Biochemist: The target is FliS, a bacterial flagellar protein: MSFAHNQAMSAYRTAAAQVPPNVAVVKLYDLAIRSIRLAIVSLGEGKVEDTYIAVNKACQVLRGLTSNLRFSPDNDMADTLKSTYVANMIALHTAFGKPDAARRYAQIAEGLLELRNAWADIAGMPRAKSLLQRSTSNAVRTPL

The starting design is a 63-residue minibinder: MKKFSAKSFNKKILEMAKSKEGRKELEENPLGSESNAEQIQKFLMFFKENDPDLYEEFAEFFA

Predicted starting complex, target first:
């Protein structure tokens, strides 16, 4: 490894010192959500192996979020978050191979987006919009 | 069965996030008391050992 590699690793540590952990959490949620959306696209294209890879990627992000939790006997916040991440990982694994997998993936991604936006509010970051949020439900057309 | 669903646990976190007190607990308690750099390094180390592609994607945020 060269002198330039050591400078690159030092730059990562310097940049990381500037990033609040809550911003990093939002970015990890974005990665998980993007991975689930990729699973939906891959499933629609009949790419079963790519679907599996994308689901596993989302689960690995959730495992990363879980691994960084600090548990305290004085409150159960970290326990609640762990249960939340584990339940979402189980939901992802359970959906794989099911006839309604795409619907389940979409529901999981929307749930994680709600959590992401709660963290974004805390971190002072902008909220993200749902990709599937549009309906013409109030647009009625009467044919003859 | 509903108490162990993703929807049920997601809702519990969202209810906590509605109050100033809950948001403060979410901000302060679950990520530990170590420096920002240590918390980010723990994420990077986890992904480097468990998913090198995620490591590269997450690390690009800091490049």
């Amino acid at each position: 490894m060269s002198f330039a590699h050591n400078q690159a690793m030092s730059a990562y540590r310097t940049a990381a010192a500037q990033v609040p952990p809550n911003v990093a959490v939002v970015k990890l949620y974005d990665l998980a959500i993007r991975s689930i959306r990729l699973a939906i696209v891959s499933l629609g294209e009949g790419k079963v192996e790519d679907t599996y890879i994308a689901v596993n990627k989302a689960c690995q992000v959730l495992r990363g979020l879980t691994s960084n939790l600090r548990f305290s006997p004085d409150n159960d916040m970290a326990d609640t978050l762990k249960s939340t991440y584990v339940a979402n990982m189980i939901a992802l694994h359970t959906a794989f191979g099911k006839p309604d997998a795409a619907r389940r993936y979409a529901q999981i991604a929307e749930g994680l987006l709600e959590l992401r936006n709660a963290w974004a509010d805390i971190a002072g970051m902008p909220r993200a919009k749902s990709l599937l949020q549009r309906s013409t439900s109030n647009a009625v057309r009467t044919p003859l | 069965m509903k108490k162990f669903s993703a929807k049920s646990f997601n809702k519990k976190i969202l209810e906590m996030a509605k109050s100033k007190e809950g948001r403060k607990e979410l901000e302060e308690n679950p990520l530990g008391s170590e420096s920002n750099a240590e918390q980010i390094q723990k994420f990077l180390m986890f992904f480097k050992e468990n998913d090198p592609d995620l490591y590269e994607e997450f690390a690009e945020f800091f490049a």

How does it sit?

Structural biologist: Every structure and outcome here is computed, with nothing measured in a lab. The binder uses four helices. The first lays I13 against target L81 and L115, and hydrogen-bonds through N10 to target N88. The second puts L26 on target M77, W119 and I122. The third spreads F43, F46 and F47 around target G64, and the fourth brings F58 to target A24, L28 and L31.

Biochemist: If F58→L were the only change to the binder, would binding stay the same?

Structural biologist: No, predicted binding falls sharply. The ring covers target A24, L28 and L31, and with leucine there is no reliable placement of the binder. The smaller side chain may fill that nonpolar patch too loosely in this design.

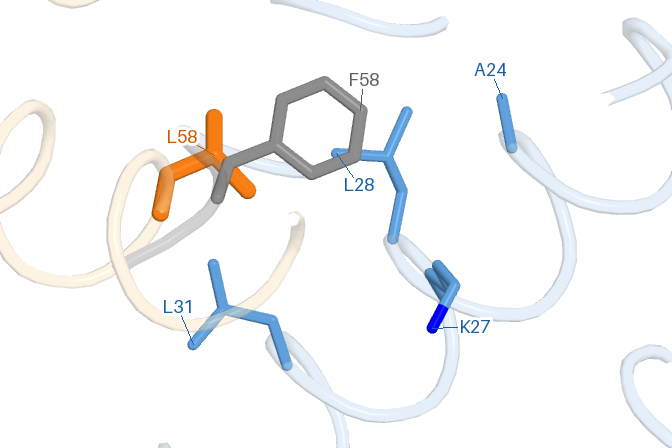
F58→L beside target A24, K27, L28 and L31, with the old side chain gray, the new one orange and target residues blue. The close-ups each come from a single predicted structure, whose polar contacts are dashed; the discussion ignores those that don't recur across predictions.

Biochemist: Might the I13→E mutant bind more poorly?

Structural biologist: Yes, poorer binding is expected. Isoleucine nestles among target T80, L81, T84 and L115. Glutamate finds hydrogen bonds to target Y29, T84 and W119, but these probably don't repay the cost of burying a charge. Binder A6 also loses target A87 and N88.

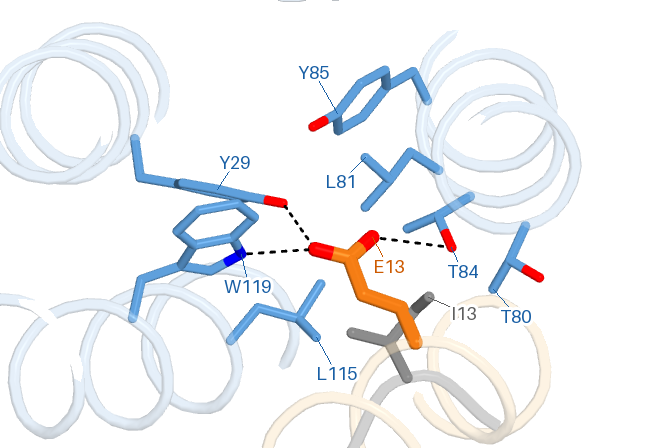
I13→E among target Y29, L81, T84, L115 and W119.

Biochemist: How would you characterise the impact of L31→Q, N36→D and F46→W together?

Structural biologist: The modelled complex is greatly destabilised. Originally, loop residue L31 touches target P21 and V25, binder N36 meets that same proline, and F46 lies over target R63, G64 and S67. The mutant cannot be placed with confidence, so contacts don't identify a culprit.

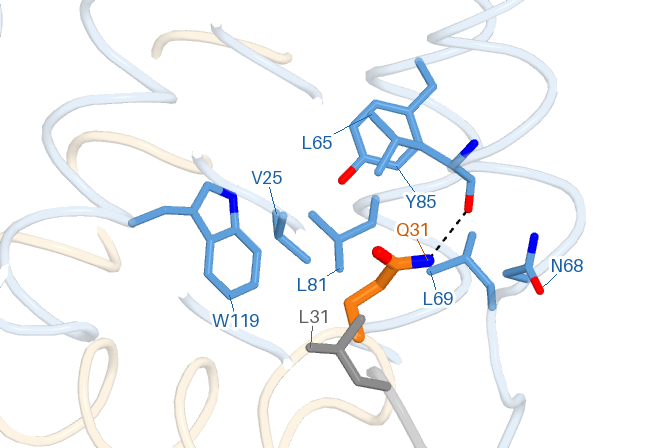
L31→Q with target V25, L65, N68 and W119.

Biochemist: Quick question: does F46→Q improve binding?

Structural biologist: No, it is predicted to bind far worse, with no dependable bound arrangement. Target G64 has no side chain, leaving a flat spot between R63 and S67. A ring plausibly covers that better than flexible, polar glutamine.

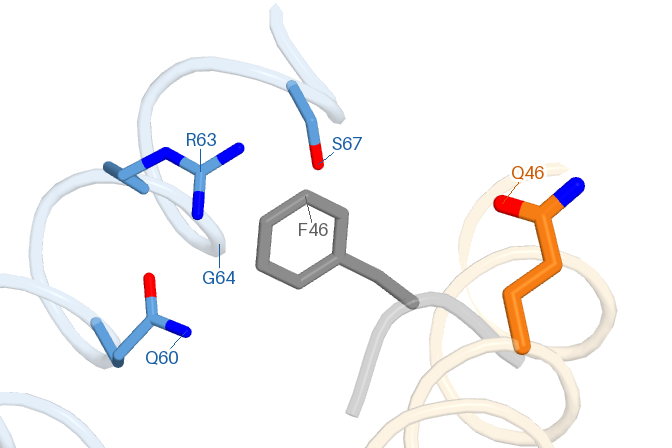
F46→Q, laid onto the earlier pose, beside target R63, G64 and S67.

Biochemist: Suppose the design acquires N10→W, G32→Y and N36→L. Which way would binding move?

Structural biologist: Downward, the prediction says. Loop residue G32 only grazes target R70, whereas tyrosine reaches target V25, L69 and W119 and hydrogen-bonds to Y85. Binder L36 adds target V23 and A24. But the binder shifts, and W10 lies against target A118 and I122, giving up the hydrogen bond to N88. The new contacts may come at the expense of the first helix's fit.

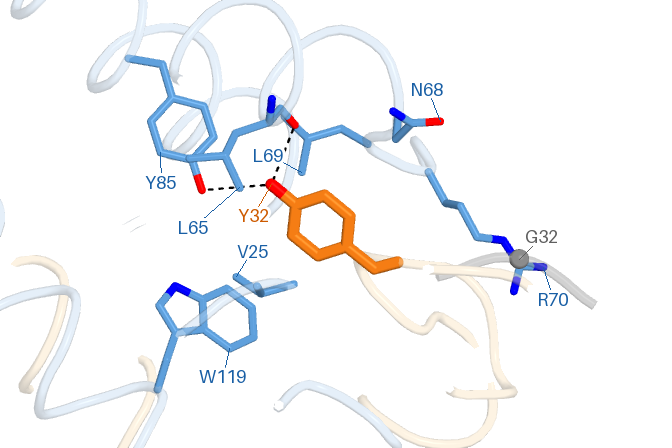
G32→Y near target V25, L65, Y85 and W119, with the old binder laid onto the new pose.

Biochemist: Do N10→T, A17→M and F58→I undermine what the design already does well?

Structural biologist: Yes, they weaken predicted binding. Binder A17 hardly reaches target A118, while methionine rests on both A118 and W119. However, T10 loses the hydrogen bond to target N88, and I58 keeps target L28 and L31 but loses A24. Either loss could outweigh the gain.

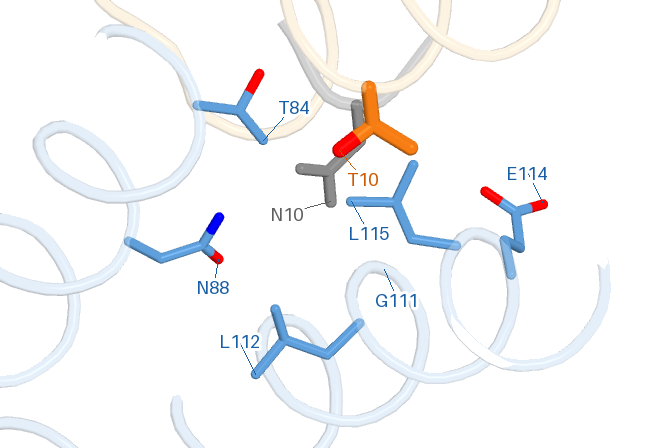
N10→T near target T84, N88 and L115.

Biochemist: With R23→H, L31→V and N50→Y as the only differences, would binding hold steady?

Structural biologist: No, it is computed to drop steeply. Beforehand, R23 leans on target I122, L31 on target P21 and V25, and the backbone of N50 hydrogen-bonds to target Q60. No trustworthy complex emerges afterward, so the cause is unresolved. The starting sequence remains the best design so far.

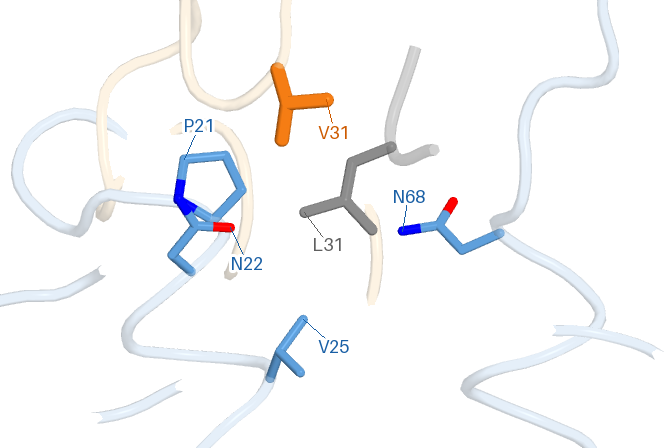
L31→V, laid onto the earlier pose, near target P21, N22 and V25.

Biochemist: Would you expect poorer binding from P30→V, L31→Q and F46→W?

Structural biologist: No, this mutant is predicted to bind better, and all three changes carry forward. Binder P30 touches target M77 and L81 and shares a backbone hydrogen bond with R70; valine instead sits against target P21, V25 and W119, a suitably nonpolar patch. Q31 retains target P21, and W46 covers the same surface as phenylalanine while hydrogen-bonding to target S67. Q31 and W46 fare badly in the earlier mutant with D36, so their company evidently matters.

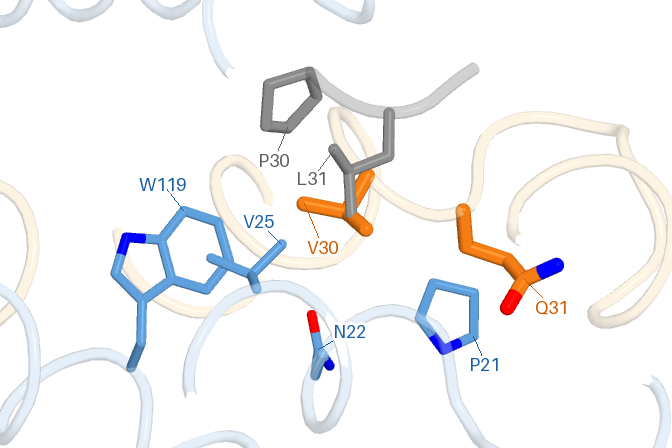
P30→V and L31→Q near target P21, V25 and W119, with the old binder laid onto the new pose.

Biochemist: What do N36→L, F43→L and F58→I do to this new complex?

Structural biologist: They strongly destabilise it in the model. F43 spans target V25, L28, L65 and N68, while leucine keeps only L28 and N68. Binder L36 adds target P20, and I58 adds target L31. Losing the ring at 43 is a plausible cause, though it isn't isolated.

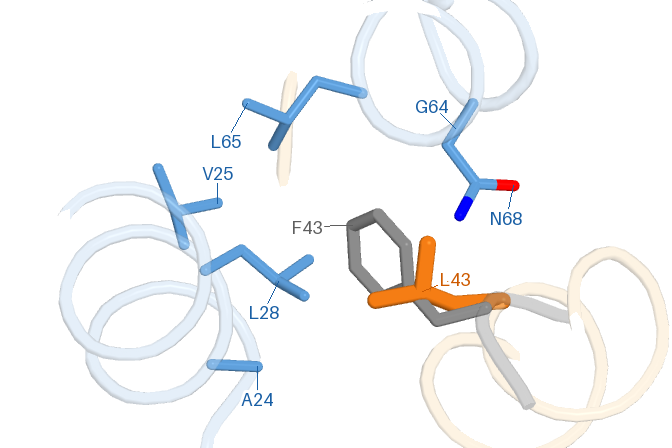
F43→L among target V25, L28, L65 and N68.

Biochemist: Does N36→D alone make the best design so far bind better?

Structural biologist: No, predicted binding is much worse. Asparagine rests against target P21, and with aspartate the binder finds no convincing position. The two are similar in size, so the charge is probably unwelcome by this nonpolar stretch. That may also explain the earlier mutant containing D36.

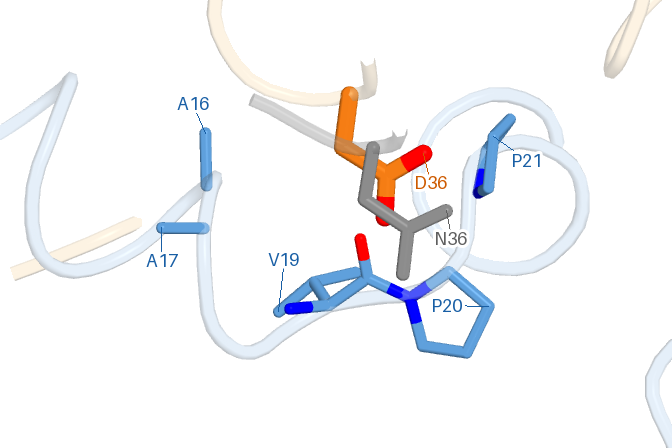
N36→D beside target A17, V19, P20 and P21.

Biochemist: If it instead acquires F9→Y, E27→F and G32→W, where does binding go?

Structural biologist: Downward, by the prediction. Y9 keeps target S83 and T84 but loses A87. F27 stays against target I122 but cannot make glutamate's hydrogen bond to N22. W32 adds bulk without a lasting contact, and binder E34 loses its salt bridge to target R70.

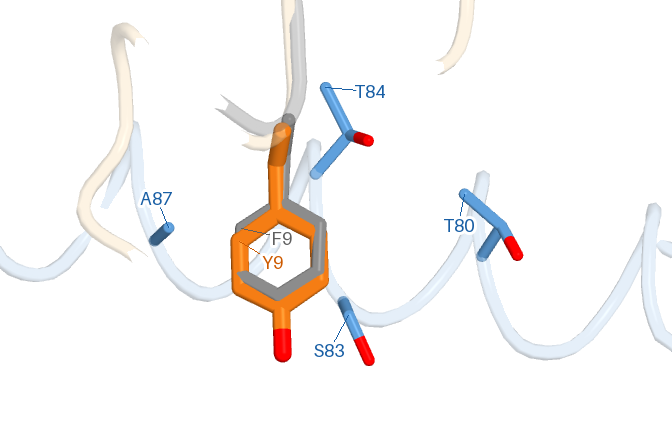
F9→Y beside target S83, T84 and A87.

Biochemist: Do A6→T, I13→D and W46→H undermine the existing fit?

Structural biologist: Yes, severely in the prediction, leaving no reliable complex. A6 sits against target A87 and N88, I13 against target L81 and L115, and W46 over target G64. Crowding, a buried charge and a smaller ring, respectively, could each contribute.

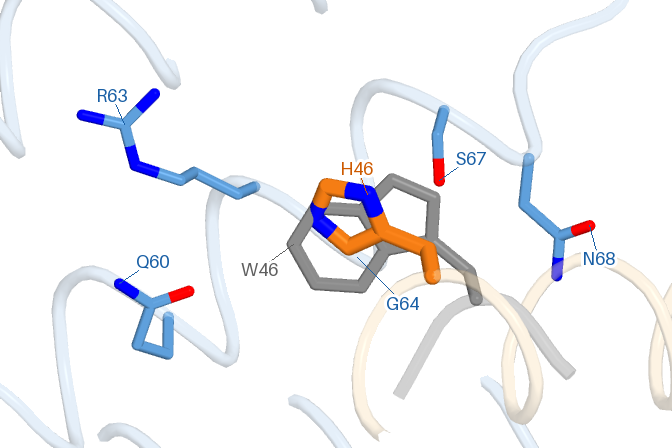
W46→H beside target R63, G64 and S67.

Biochemist: Would binding be unchanged with just I13→E, F43→Y and L44→V?

Structural biologist: No, it is expected to decrease. E13 again hydrogen-bonds to target Y29, T84 and W119, and again binder A6 loses target A87 and N88. Y43 trades target V25 and L65 for A24 and G64, while the shorter V44 loses target Y12. The result echoes I13→E alone, though the others may contribute.

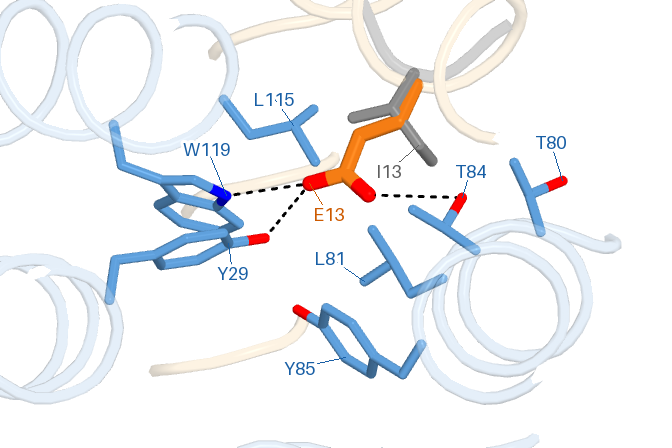
I13→E with target Y29, T84, L115 and W119.

Biochemist: Might a mutant with A37→L, K42→T and L54→S bind more poorly?

Structural biologist: Yes, far poorer binding is expected, and its placement is uncertain. Removing K42 should ease repulsion from target R70. But serine may give up L54's packing on target L31, K57, Q60 and V61, and leucine at 37 may crowd target A17, which the alanine already touches.

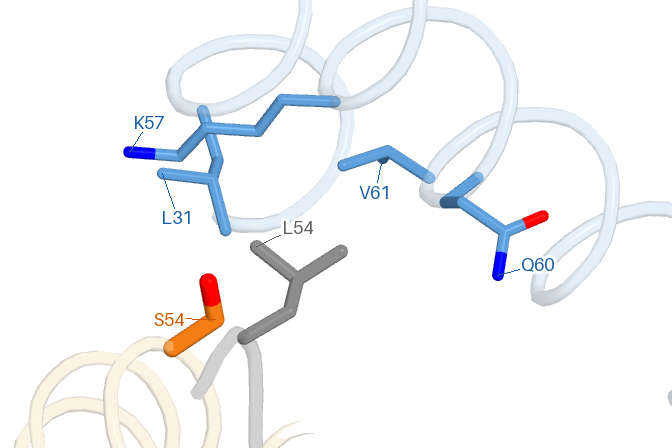
L54→S, laid onto the earlier pose, among target L31, K57, Q60 and V61.

Biochemist: How would you describe the effect of N10→L on the bound state?

Structural biologist: It is heavily destabilised in the model, with no clear docking position. Asparagine touches target L115 and hydrogen-bonds to N88. Leucine is of comparable size but cannot make that bond, suggesting the polar pairing matters. The mutants with tryptophan or threonine here also lose it and fare worse.

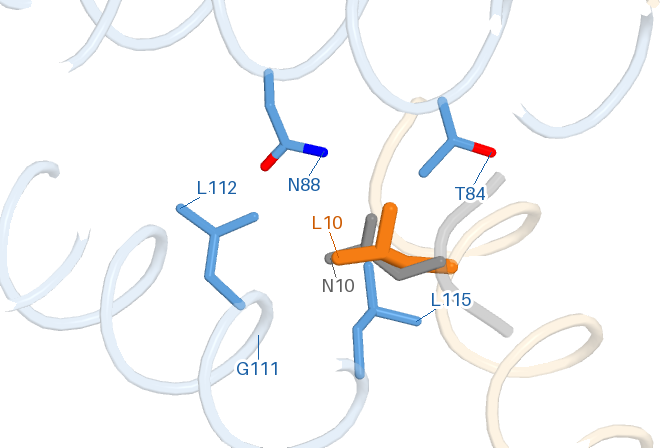
N10→L, laid onto the earlier pose, near target N88 and L115.

Biochemist: Briefly, do E15→K, E27→Q and F61→E improve binding?

Structural biologist: Yes, predicted binding rises, and all three are kept. F61 lies against target K27; glutamate instead forms a salt bridge with target R34, which binder E57 relinquishes. Q27 keeps target I122 but drops the hydrogen bond to N22, and position 15 has no persistent contact either way. An acid plausibly suits that basic patch, but no single change can take the credit.

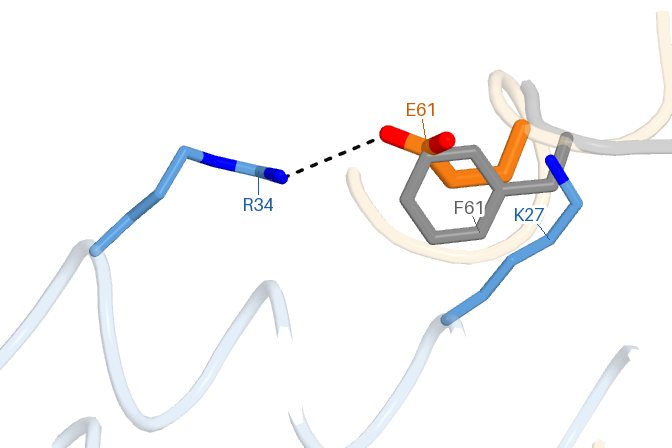
F61→E near target K27 and R34.

Biochemist: And if the best design so far now acquires F58→L, which direction does binding take?

Structural biologist: Upward in the prediction, so it is kept. Here F58 touches only target L28, whereas leucine reaches L28 and L31. Binder F62 also gains target L28, although F43 loses it and W46 loses its hydrogen bond to target S67. The same change is very damaging in the starting design, so the intervening changes seem to alter how this helix sits.

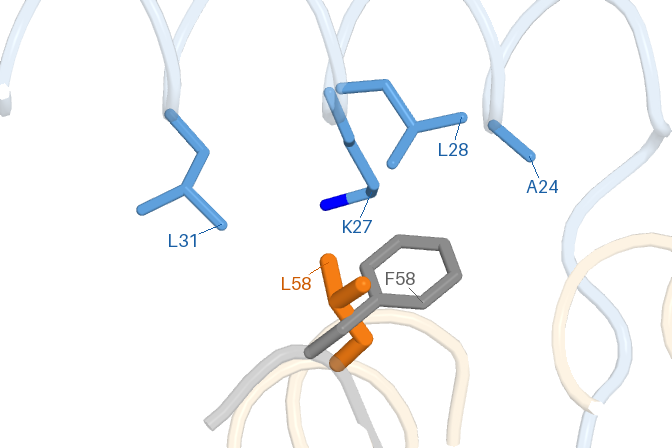
F58→L with target A24, K27, L28 and L31.

Biochemist: Does E56→M undermine that design?

Structural biologist: No, predicted binding roughly keeps pace. Glutamate merely brushes target R13 and methionine finds no stable partner, so little seems at stake. The change isn't adopted.

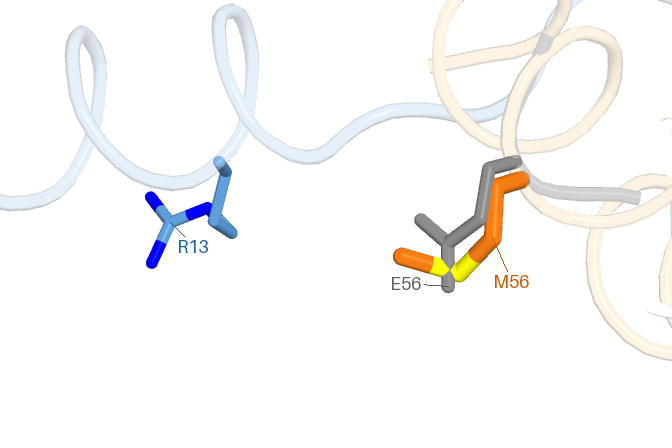
E56→M near target R13.

Biochemist: Which design is best overall?

Structural biologist: The one carrying E15→K, E27→Q, P30→V, L31→Q, F46→W, F58→L and F61→E. Its interface is confidently modelled, and it is predicted to bind far better than the start: MKKFSAKSFNKKILKMAKSKEGRKELQENVQGSESNAEQIQKFLMWFKENDPDLYEELAEEFA

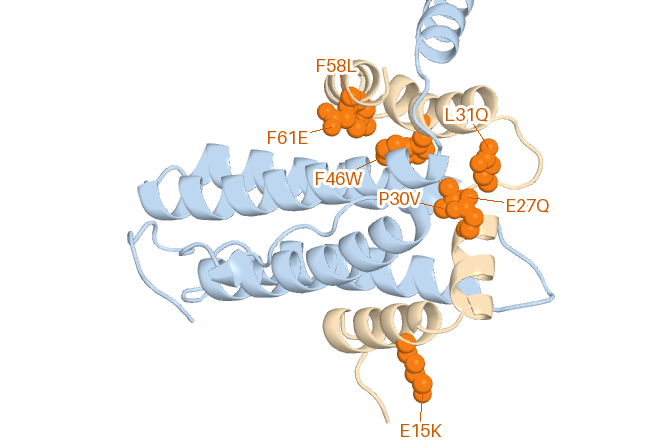
The final complex, with the target pale blue, the binder pale orange and side chains that differ from the start as orange spheres.

Biochemist: So what does FliS want from a binder?

Structural biologist: The predictions favor broad nonpolar packing with well-placed polar partners. In the binder's first helix, that means asparagine at 10 for target N88 and a hydrophobic residue at 13 for target L81 and L115. In the third, they favor phenylalanine at 43 and a large aromatic at 46 over target G64. Valine at 30, leucine at 54 and an acid at 61, facing target K27 and R34, also look suitable, though that evidence comes from combined changes. Position 58 suits a hydrophobic side chain against target L28 and L31, with the better size depending on the rest of the binder. The predictions argue against acids at 13 or 36, losing the hydrogen bond at 10, and assuming that added contacts make a better fit.